Researcher: The target is a carboxysome shell protein from Bacillales.

Target sequence: MVRALGMVETKGLATSIEVADAMLKNSHVSLVNQANVGGSLVTIFIEGNVSAVQNAVETGKAVAQQTGALLGCDVIPHPDASIKRLFR

Starting minibinder: MSRLDRETIEVYEEMKNALHHLFRRGRYELARILIYLFVKDKFPKKSEKEVQELVSHVMEYTKKKAAQ

Folding the sequences together gives this model.
Amino acid sequence: MVRALGMVETKGLATSIEVADAMLKNSHVSLVNQANVGGSLVTIFIEGNVSAVQNAVETGKAVAQQTGALLGCDVIPHPDASIKRLFR
Amino acid sequence: MSRLDRETIEVYEEMKNALHHLFRRGRYELARILIYLFVKDKFPKKSEKEVQELVSHVMEYTKKKAAQ
Repeated sequence: MVRALGMVETKGLATSIEVADAMLKNSHVSLVNQANVGGSLVTIFIEGNVSAVQNAVETGKAVAQQTGALLGCDVIPHPDASIKRLFR
Repeated sequence: MSRLDRETIEVYEEMKNALHHLFRRGRYELARILIYLFVKDKFPKKSEKEVQELVSHVMEYTKKKAAQ
């Protein structure tokens, strides 16, 4: 079964670490990938059931907003099965 | 049909539900990042220039499909 995919993009690595830590502590989700595309822009990817991922992304969003570092976030409830090649 | 065109369609077909979800919500940068990771994983021997070219083509193809 393909689980939901959550994404939080931040300015800078330090904020991304805080976001990832908060998401993992507050929800039953797994960190499945991290992208650093274009230098200092970092995107954290998580997976889990839909409600857990939604809660985690809201938590990560709030953390990033506190420092003004949030660039974007979203949840894909039913991602394509082939995208699981990104889940390690 | 060129190799780039074939690969563009192949990647799009494998990711289309996720990409249209993100496009509908205006999350174009998240979509680009997701394609980048997918392309790097699917085609590990491509240079960074080749990866970026394919990513751009998938983005444009998705935009075209979303307009239909």

Modeller: All structures and binding outcomes here are computed predictions, not measurements.

Researcher: Does a binder with Ala18Ser, Leu22Ala and Leu37Val show enhanced affinity over the starting parent?

Modeller: No, predicted affinity is diminished. Ser18 adds hydrogen bonds to target Asp80, but Ala22 gives up packing against target Asp74 and Ile76, and Val37 no longer reaches target Ala35. Shortening both leucines may outweigh the new bonds.

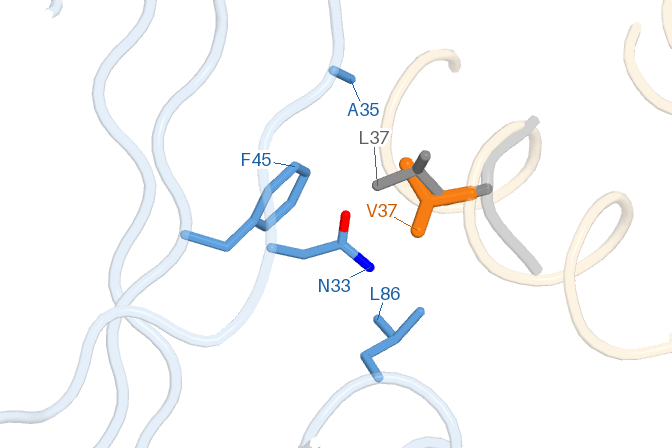
Leu37Val near target Ala35, Phe45 and Leu86, with the old side chain gray, the new one orange and target residues blue. Dashes in these pictures mark polar contacts in a single prediction; only those that persist from model to model count as bonds in the text.

Researcher: Does His21Arg tighten or loosen the modelled complex?

Modeller: It loosens it greatly. His21 hydrogen-bonds to the backbone of target Val75 and rests against Ile76. Arginine may be too long for that fit, but its placement is uncertain.

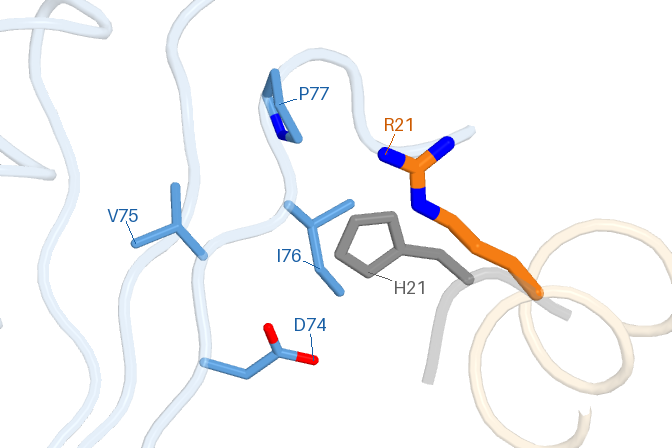
His21Arg near target Val75 and Ile76.

Researcher: Would Asn17Val, His21Arg and Asp41Ile together impair recognition of the target?

Modeller: Yes, predicted recognition is severely impaired. The parent's Asn17 contacts target Asp80, and its Asp41 forms salt bridges with target Arg85 and Arg88. No reliable structure emerges for this design, though His21Arg alone could account for the decline.

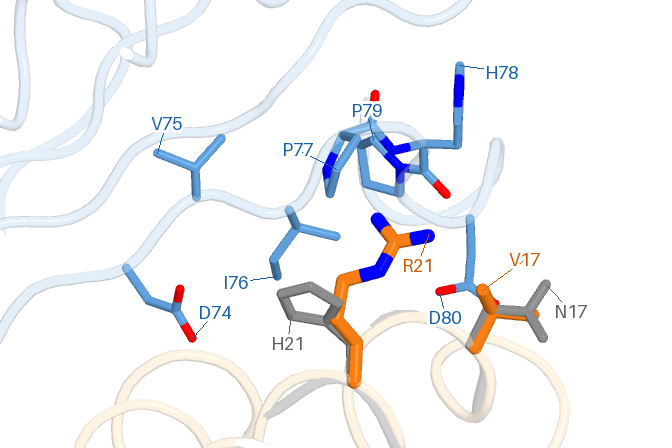
His21Arg and Asn17Val, overlaid on the parent's pose, near target Val75, Ile76 and Asp80.

Researcher: Do Glu14Arg, His21Tyr and Leu37Tyr enhance affinity?

Modeller: No, predicted affinity falls sharply. The original residues touch target Ser82, Ile76 and Phe45, respectively. Their replacements cannot be placed with confidence, so the cause stays unresolved.

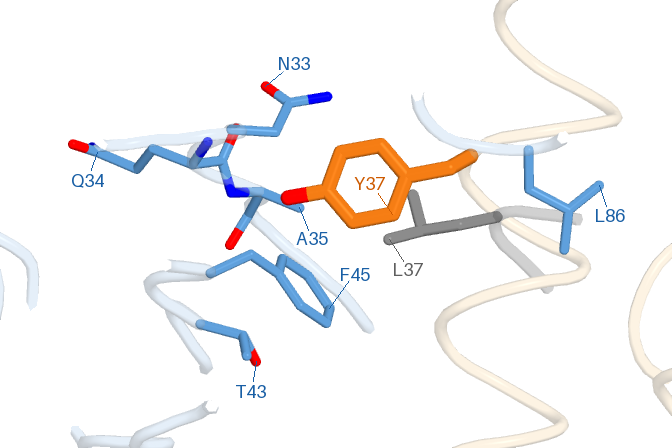
Leu37Tyr near target Ala35, Phe45 and Leu86.

Researcher: Does Ala18Ser alone tighten or loosen the complex?

Modeller: It tightens the modelled complex and becomes the parent. On the binder's first helix, serine keeps alanine's contacts with target Ile76 and Asp80, while its small hydroxyl adds hydrogen bonds to Asp80's backbone and side chain. This suggests the shortened leucines caused the first design's decline.

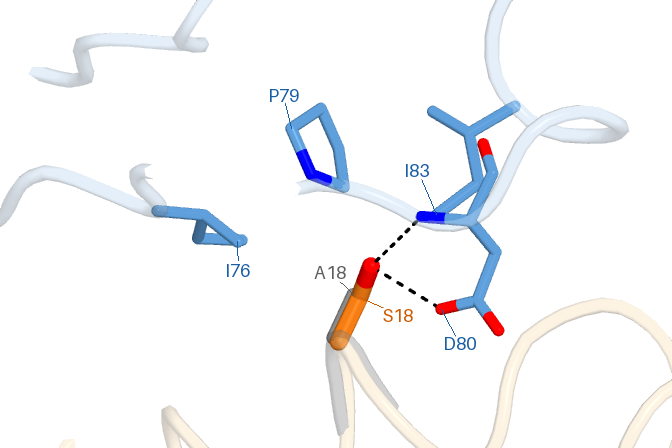
Ala18Ser near target Ile76 and Asp80.

Researcher: Would His21Asn, Leu30Val and Phe38Ile impair recognition?

Modeller: Yes, severely, in the prediction. On the parent's second helix, Leu30 covers target Met7 and Cys73, and Phe38 meets target Ser82, Ile83 and Arg85. Smaller residues may fall short, but the new arrangement is too uncertain to tell.

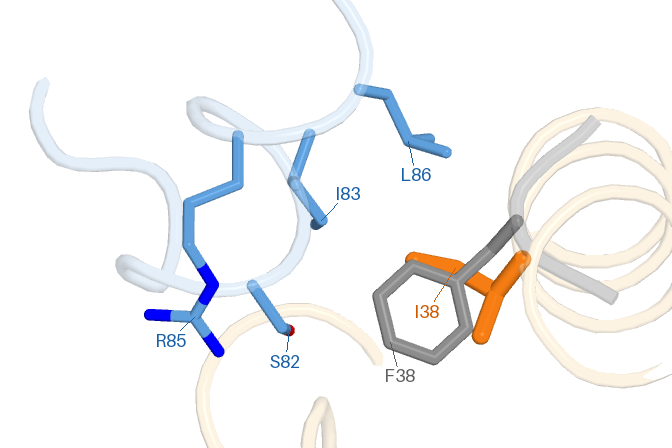
Phe38Ile near target Ser82, Ile83 and Arg85.

Researcher: Do Glu14Leu, Glu29Ser and Val55Thr enhance affinity over the parent?

Modeller: Yes, predicted affinity is enhanced, and all three carry forward. Ser29 hydrogen-bonds to target Glu9, which glutamate only grazed, plausibly also relieving charge repulsion. Leu14 keeps the contacts with target Ser82, and position 55, on the third helix, makes no lasting contact either way. Their contributions cannot be separated.

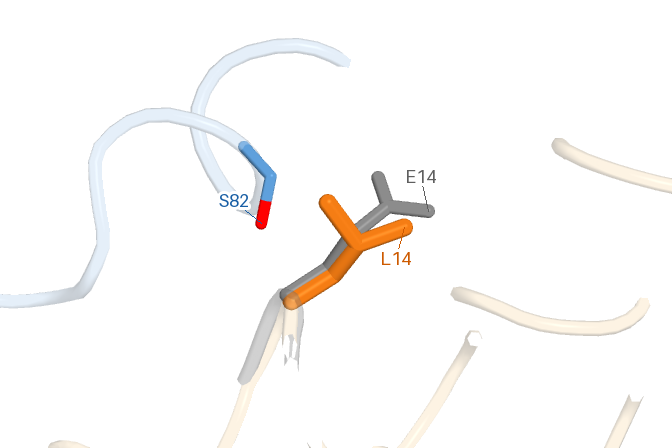
Glu14Leu near target Ser82.

Researcher: Does Arg27Pro tighten or loosen the modelled complex?

Modeller: It loosens it. From the binder's loop, Arg27 hydrogen-bonds to the backbone of target Cys73 and forms a salt bridge with Asp74. Proline, with neither charge nor hydrogen-bond donor, merely brushes target Leu71 and Gly72.

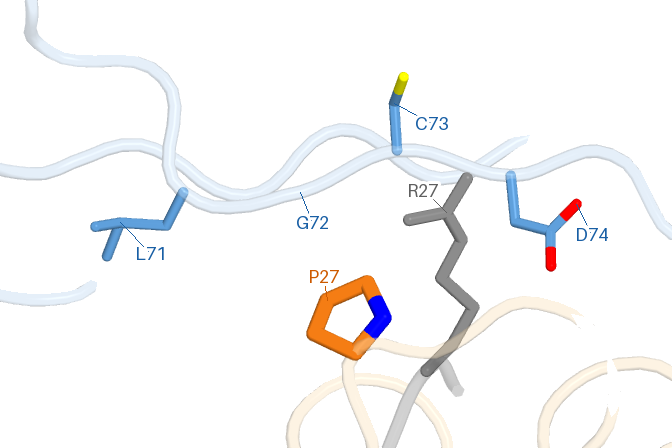
Arg27Pro near target Leu71, Gly72, Cys73 and Asp74.

Researcher: Would Ile33Ser, Asp41Ala and Ala67Asn impair recognition?

Modeller: No, predicted recognition stays steady, and the parent is kept. Ser33 trades packing against target Thr43 and Phe45 for a hydrogen bond to Thr43. Ala41 loses the salt bridges but meets target Leu86, while position 67 stays off the interface. Gains and losses may cancel.

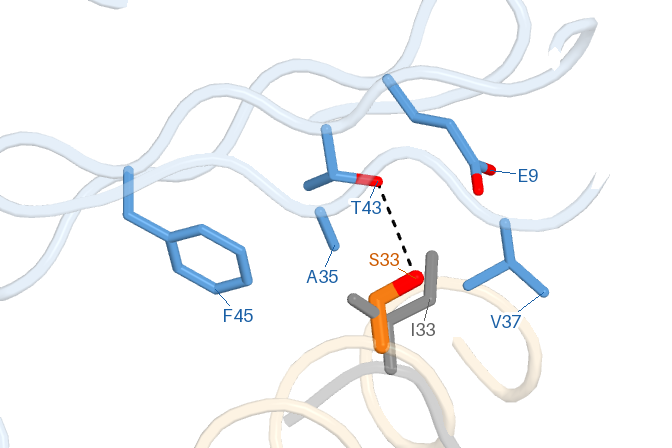
Ile33Ser near target Thr43 and Phe45.

Researcher: Does Met15Arg enhance affinity?

Modeller: No, predicted affinity is greatly diminished. Met15, on the first helix, lies against target Ile83, whereas arginine hydrogen-bonds to target Ser82. That polar bond seems a poor replacement for hydrophobic packing.

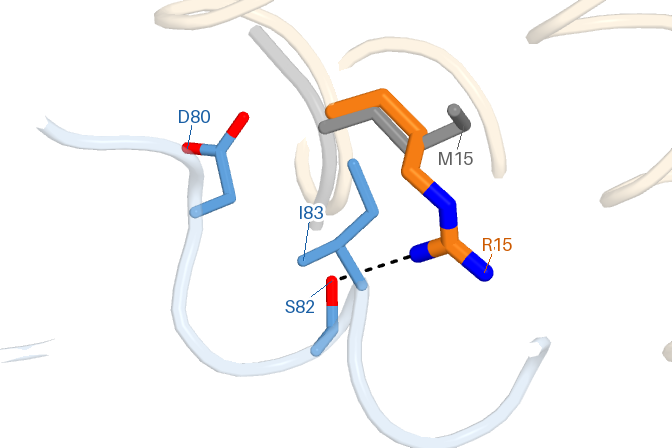
Met15Arg near target Ser82 and Ile83.

Researcher: Do Ser18Asn, Asp41Trp and Lys42Asp tighten or loosen the complex?

Modeller: They loosen the modelled complex considerably. Asn18 keeps only part of serine's bonding to target Asp80, Trp41 forfeits the salt bridges, and binder Met15 leaves target Ile83. Asp42 turns a like-charge encounter with target Arg85 into a salt bridge, apparently too little to compensate.

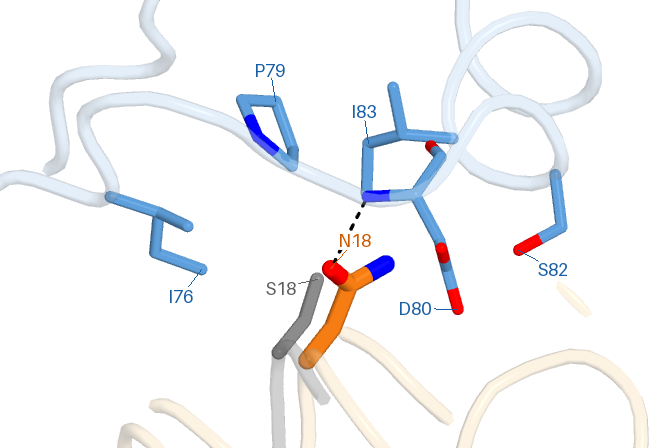
Ser18Asn near target Ile76, Pro79 and Asp80.

Researcher: Would Phe43Tyr impair recognition?

Modeller: No, predicted recognition holds steady, and the parent stays. Neither residue at this binder loop position touches the target consistently, so the added hydroxyl probably finds no partner there.

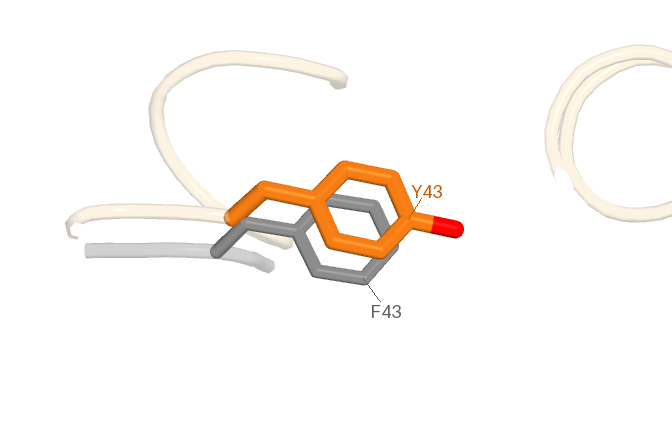
Phe43Tyr, with no target residue close enough to draw.

Researcher: Do His21Asn, Ser29Arg and Leu37Tyr enhance affinity?

Modeller: No, predicted affinity drops steeply. Arg29 forms a salt bridge with target Glu9, but Asn21 loses the hydrogen bond to target Val75, and Tyr37 leaves target Phe45 and Leu86 for Asn36 and Val37. Either loss could matter.

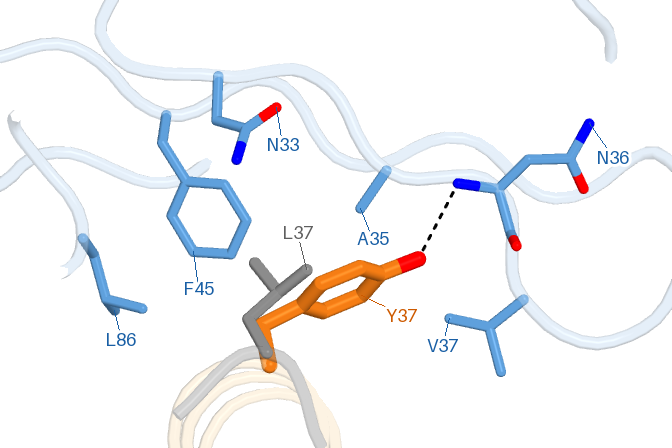
Leu37Tyr near target Asn36, Val37, Phe45 and Leu86.

Researcher: Does Leu30Gln tighten or loosen the modelled complex?

Modeller: It loosens it. Glutamine retains leucine's contact with target Met7 but loses Cys73. A polar amide probably suits this hydrophobic patch on the target's strands less well.

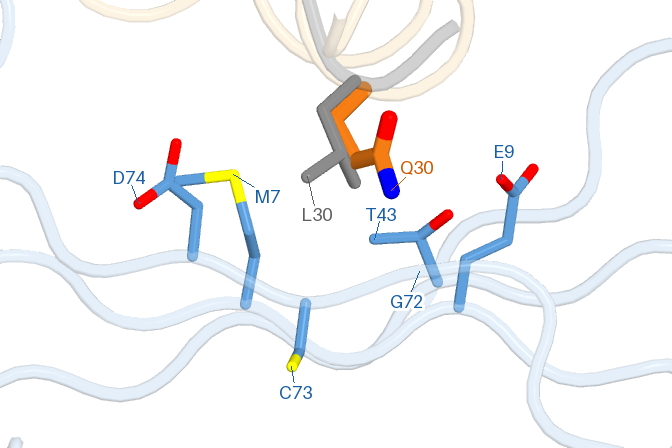
Leu30Gln near target Met7 and Cys73.

Researcher: Would Ser29Ala, Ile33Val and Leu34Met impair recognition?

Modeller: Yes, predicted recognition is impaired. Ala29 lacks the hydroxyl that bonded to target Glu9. Val33 exchanges target Thr43 for Val37, and Met34 moves from target Leu5 and Ile83 to Met7, Phe45 and Ile76. The lost bond, the rearranged packing or both could be responsible.

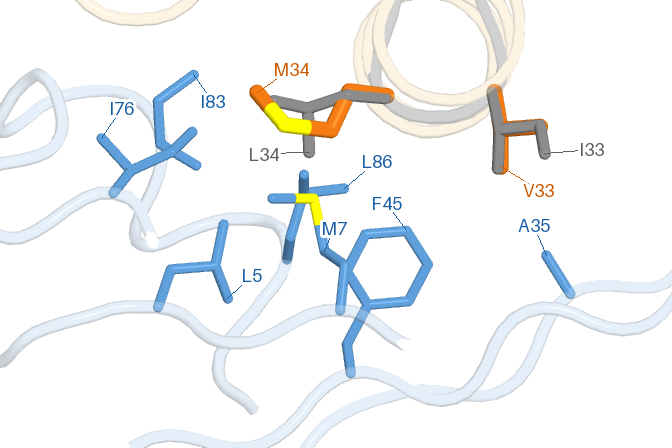
Leu34Met and Ile33Val near target Leu5, Met7, Phe45 and Ile83.

Researcher: Does Ser29Arg alone enhance affinity?

Modeller: No, predicted affinity is comparable, so serine stays. A salt bridge replaces the hydrogen bond to target Glu9, suggesting that either partner satisfies this carboxylate.

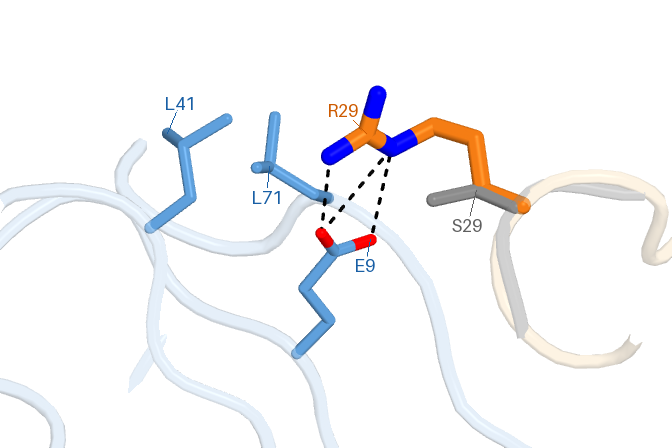
Ser29Arg near target Glu9.

Researcher: Does Met15Lys tighten or loosen the modelled complex?

Modeller: It loosens it greatly. Lysine hardly reaches target Ile83, methionine's packing partner, and binder Phe38 loses that contact too. As with arginine, a charged side chain appears ill suited here.

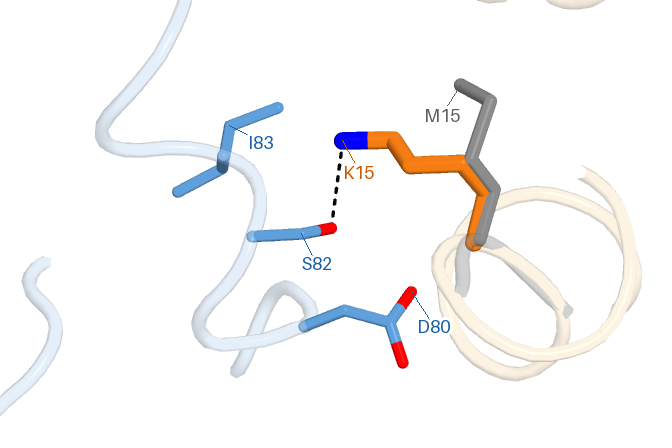
Met15Lys near target Asp80, Ser82 and Ile83.

Researcher: Would Ile33Ala impair recognition?

Modeller: No, predicted recognition improves, making this the parent. Alanine keeps target Thr43 and releases Phe45, while binder Leu22, Leu30 and Leu34 gain contacts with target Met7, Asp74 and Phe45, respectively. A smaller residue may let its neighbours settle closer. However, the design containing Ile33Ser gains those same contacts without improving, so they are an incomplete explanation.

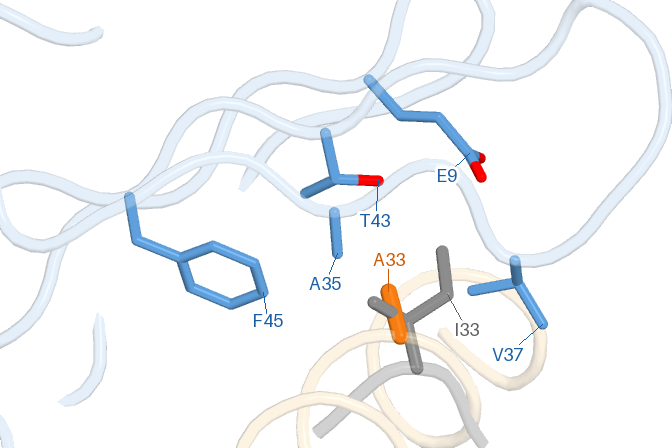
Ile33Ala near target Thr43 and Phe45.

Researcher: Does Ser18Lys enhance affinity?

Modeller: No, predicted affinity is far lower. Serine's hydrogen bonds to target Asp80 vanish, and lysine finds no stable partner. The binder shifts, with Leu14 and Met15 leaving target Ser82 and Ile83. Lysine is probably too long for this site, despite its complementary charge.

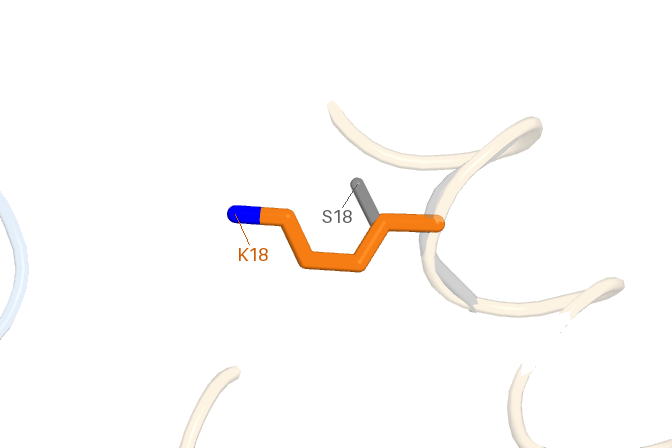
Ser18Lys, with the parent overlaid on the new pose and no target residue close enough to draw.

Researcher: Which design is best overall?

Modeller: The one carrying Glu14Leu, Ala18Ser, Glu29Ser, Ile33Ala and Val55Thr. It is predicted to bind far better than the starting design, and its interface is modelled with confidence.

Final sequence: MSRLDRETIEVYELMKNSLHHLFRRGRYSLARALIYLFVKDKFPKKSEKEVQELTSHVMEYTKKKAAQ

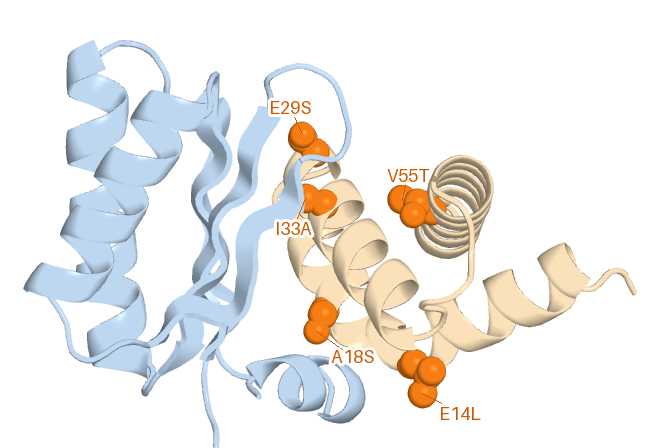
The final complex, with the target pale blue, the binder pale orange and side chains that differ from the start as orange spheres.

Researcher: What does this target want from a binder?

Modeller: On the binder's first helix, the predictions favor hydrophobic Met15 against target Ile83, a small hydrogen-bonding Ser18 at target Asp80, and His21 against target Val75 and Ile76. In the loop, they favor positively charged Arg27 beside target Asp74, which binder Arg25 also engages.

On the second helix, they favor nonpolar Leu30 over target Met7 and Cys73, a small alanine at 33, and serine or arginine at 29 to partner target Glu9. Binder Leu22, Leu34, Leu37 and Phe38 supply further hydrophobic packing and seem worth keeping, though that evidence comes only from combined substitutions.

The predictions argue against positive charge at binder position 15, larger side chains at 18, a polar amide at 30, proline at 27 and replacing His21.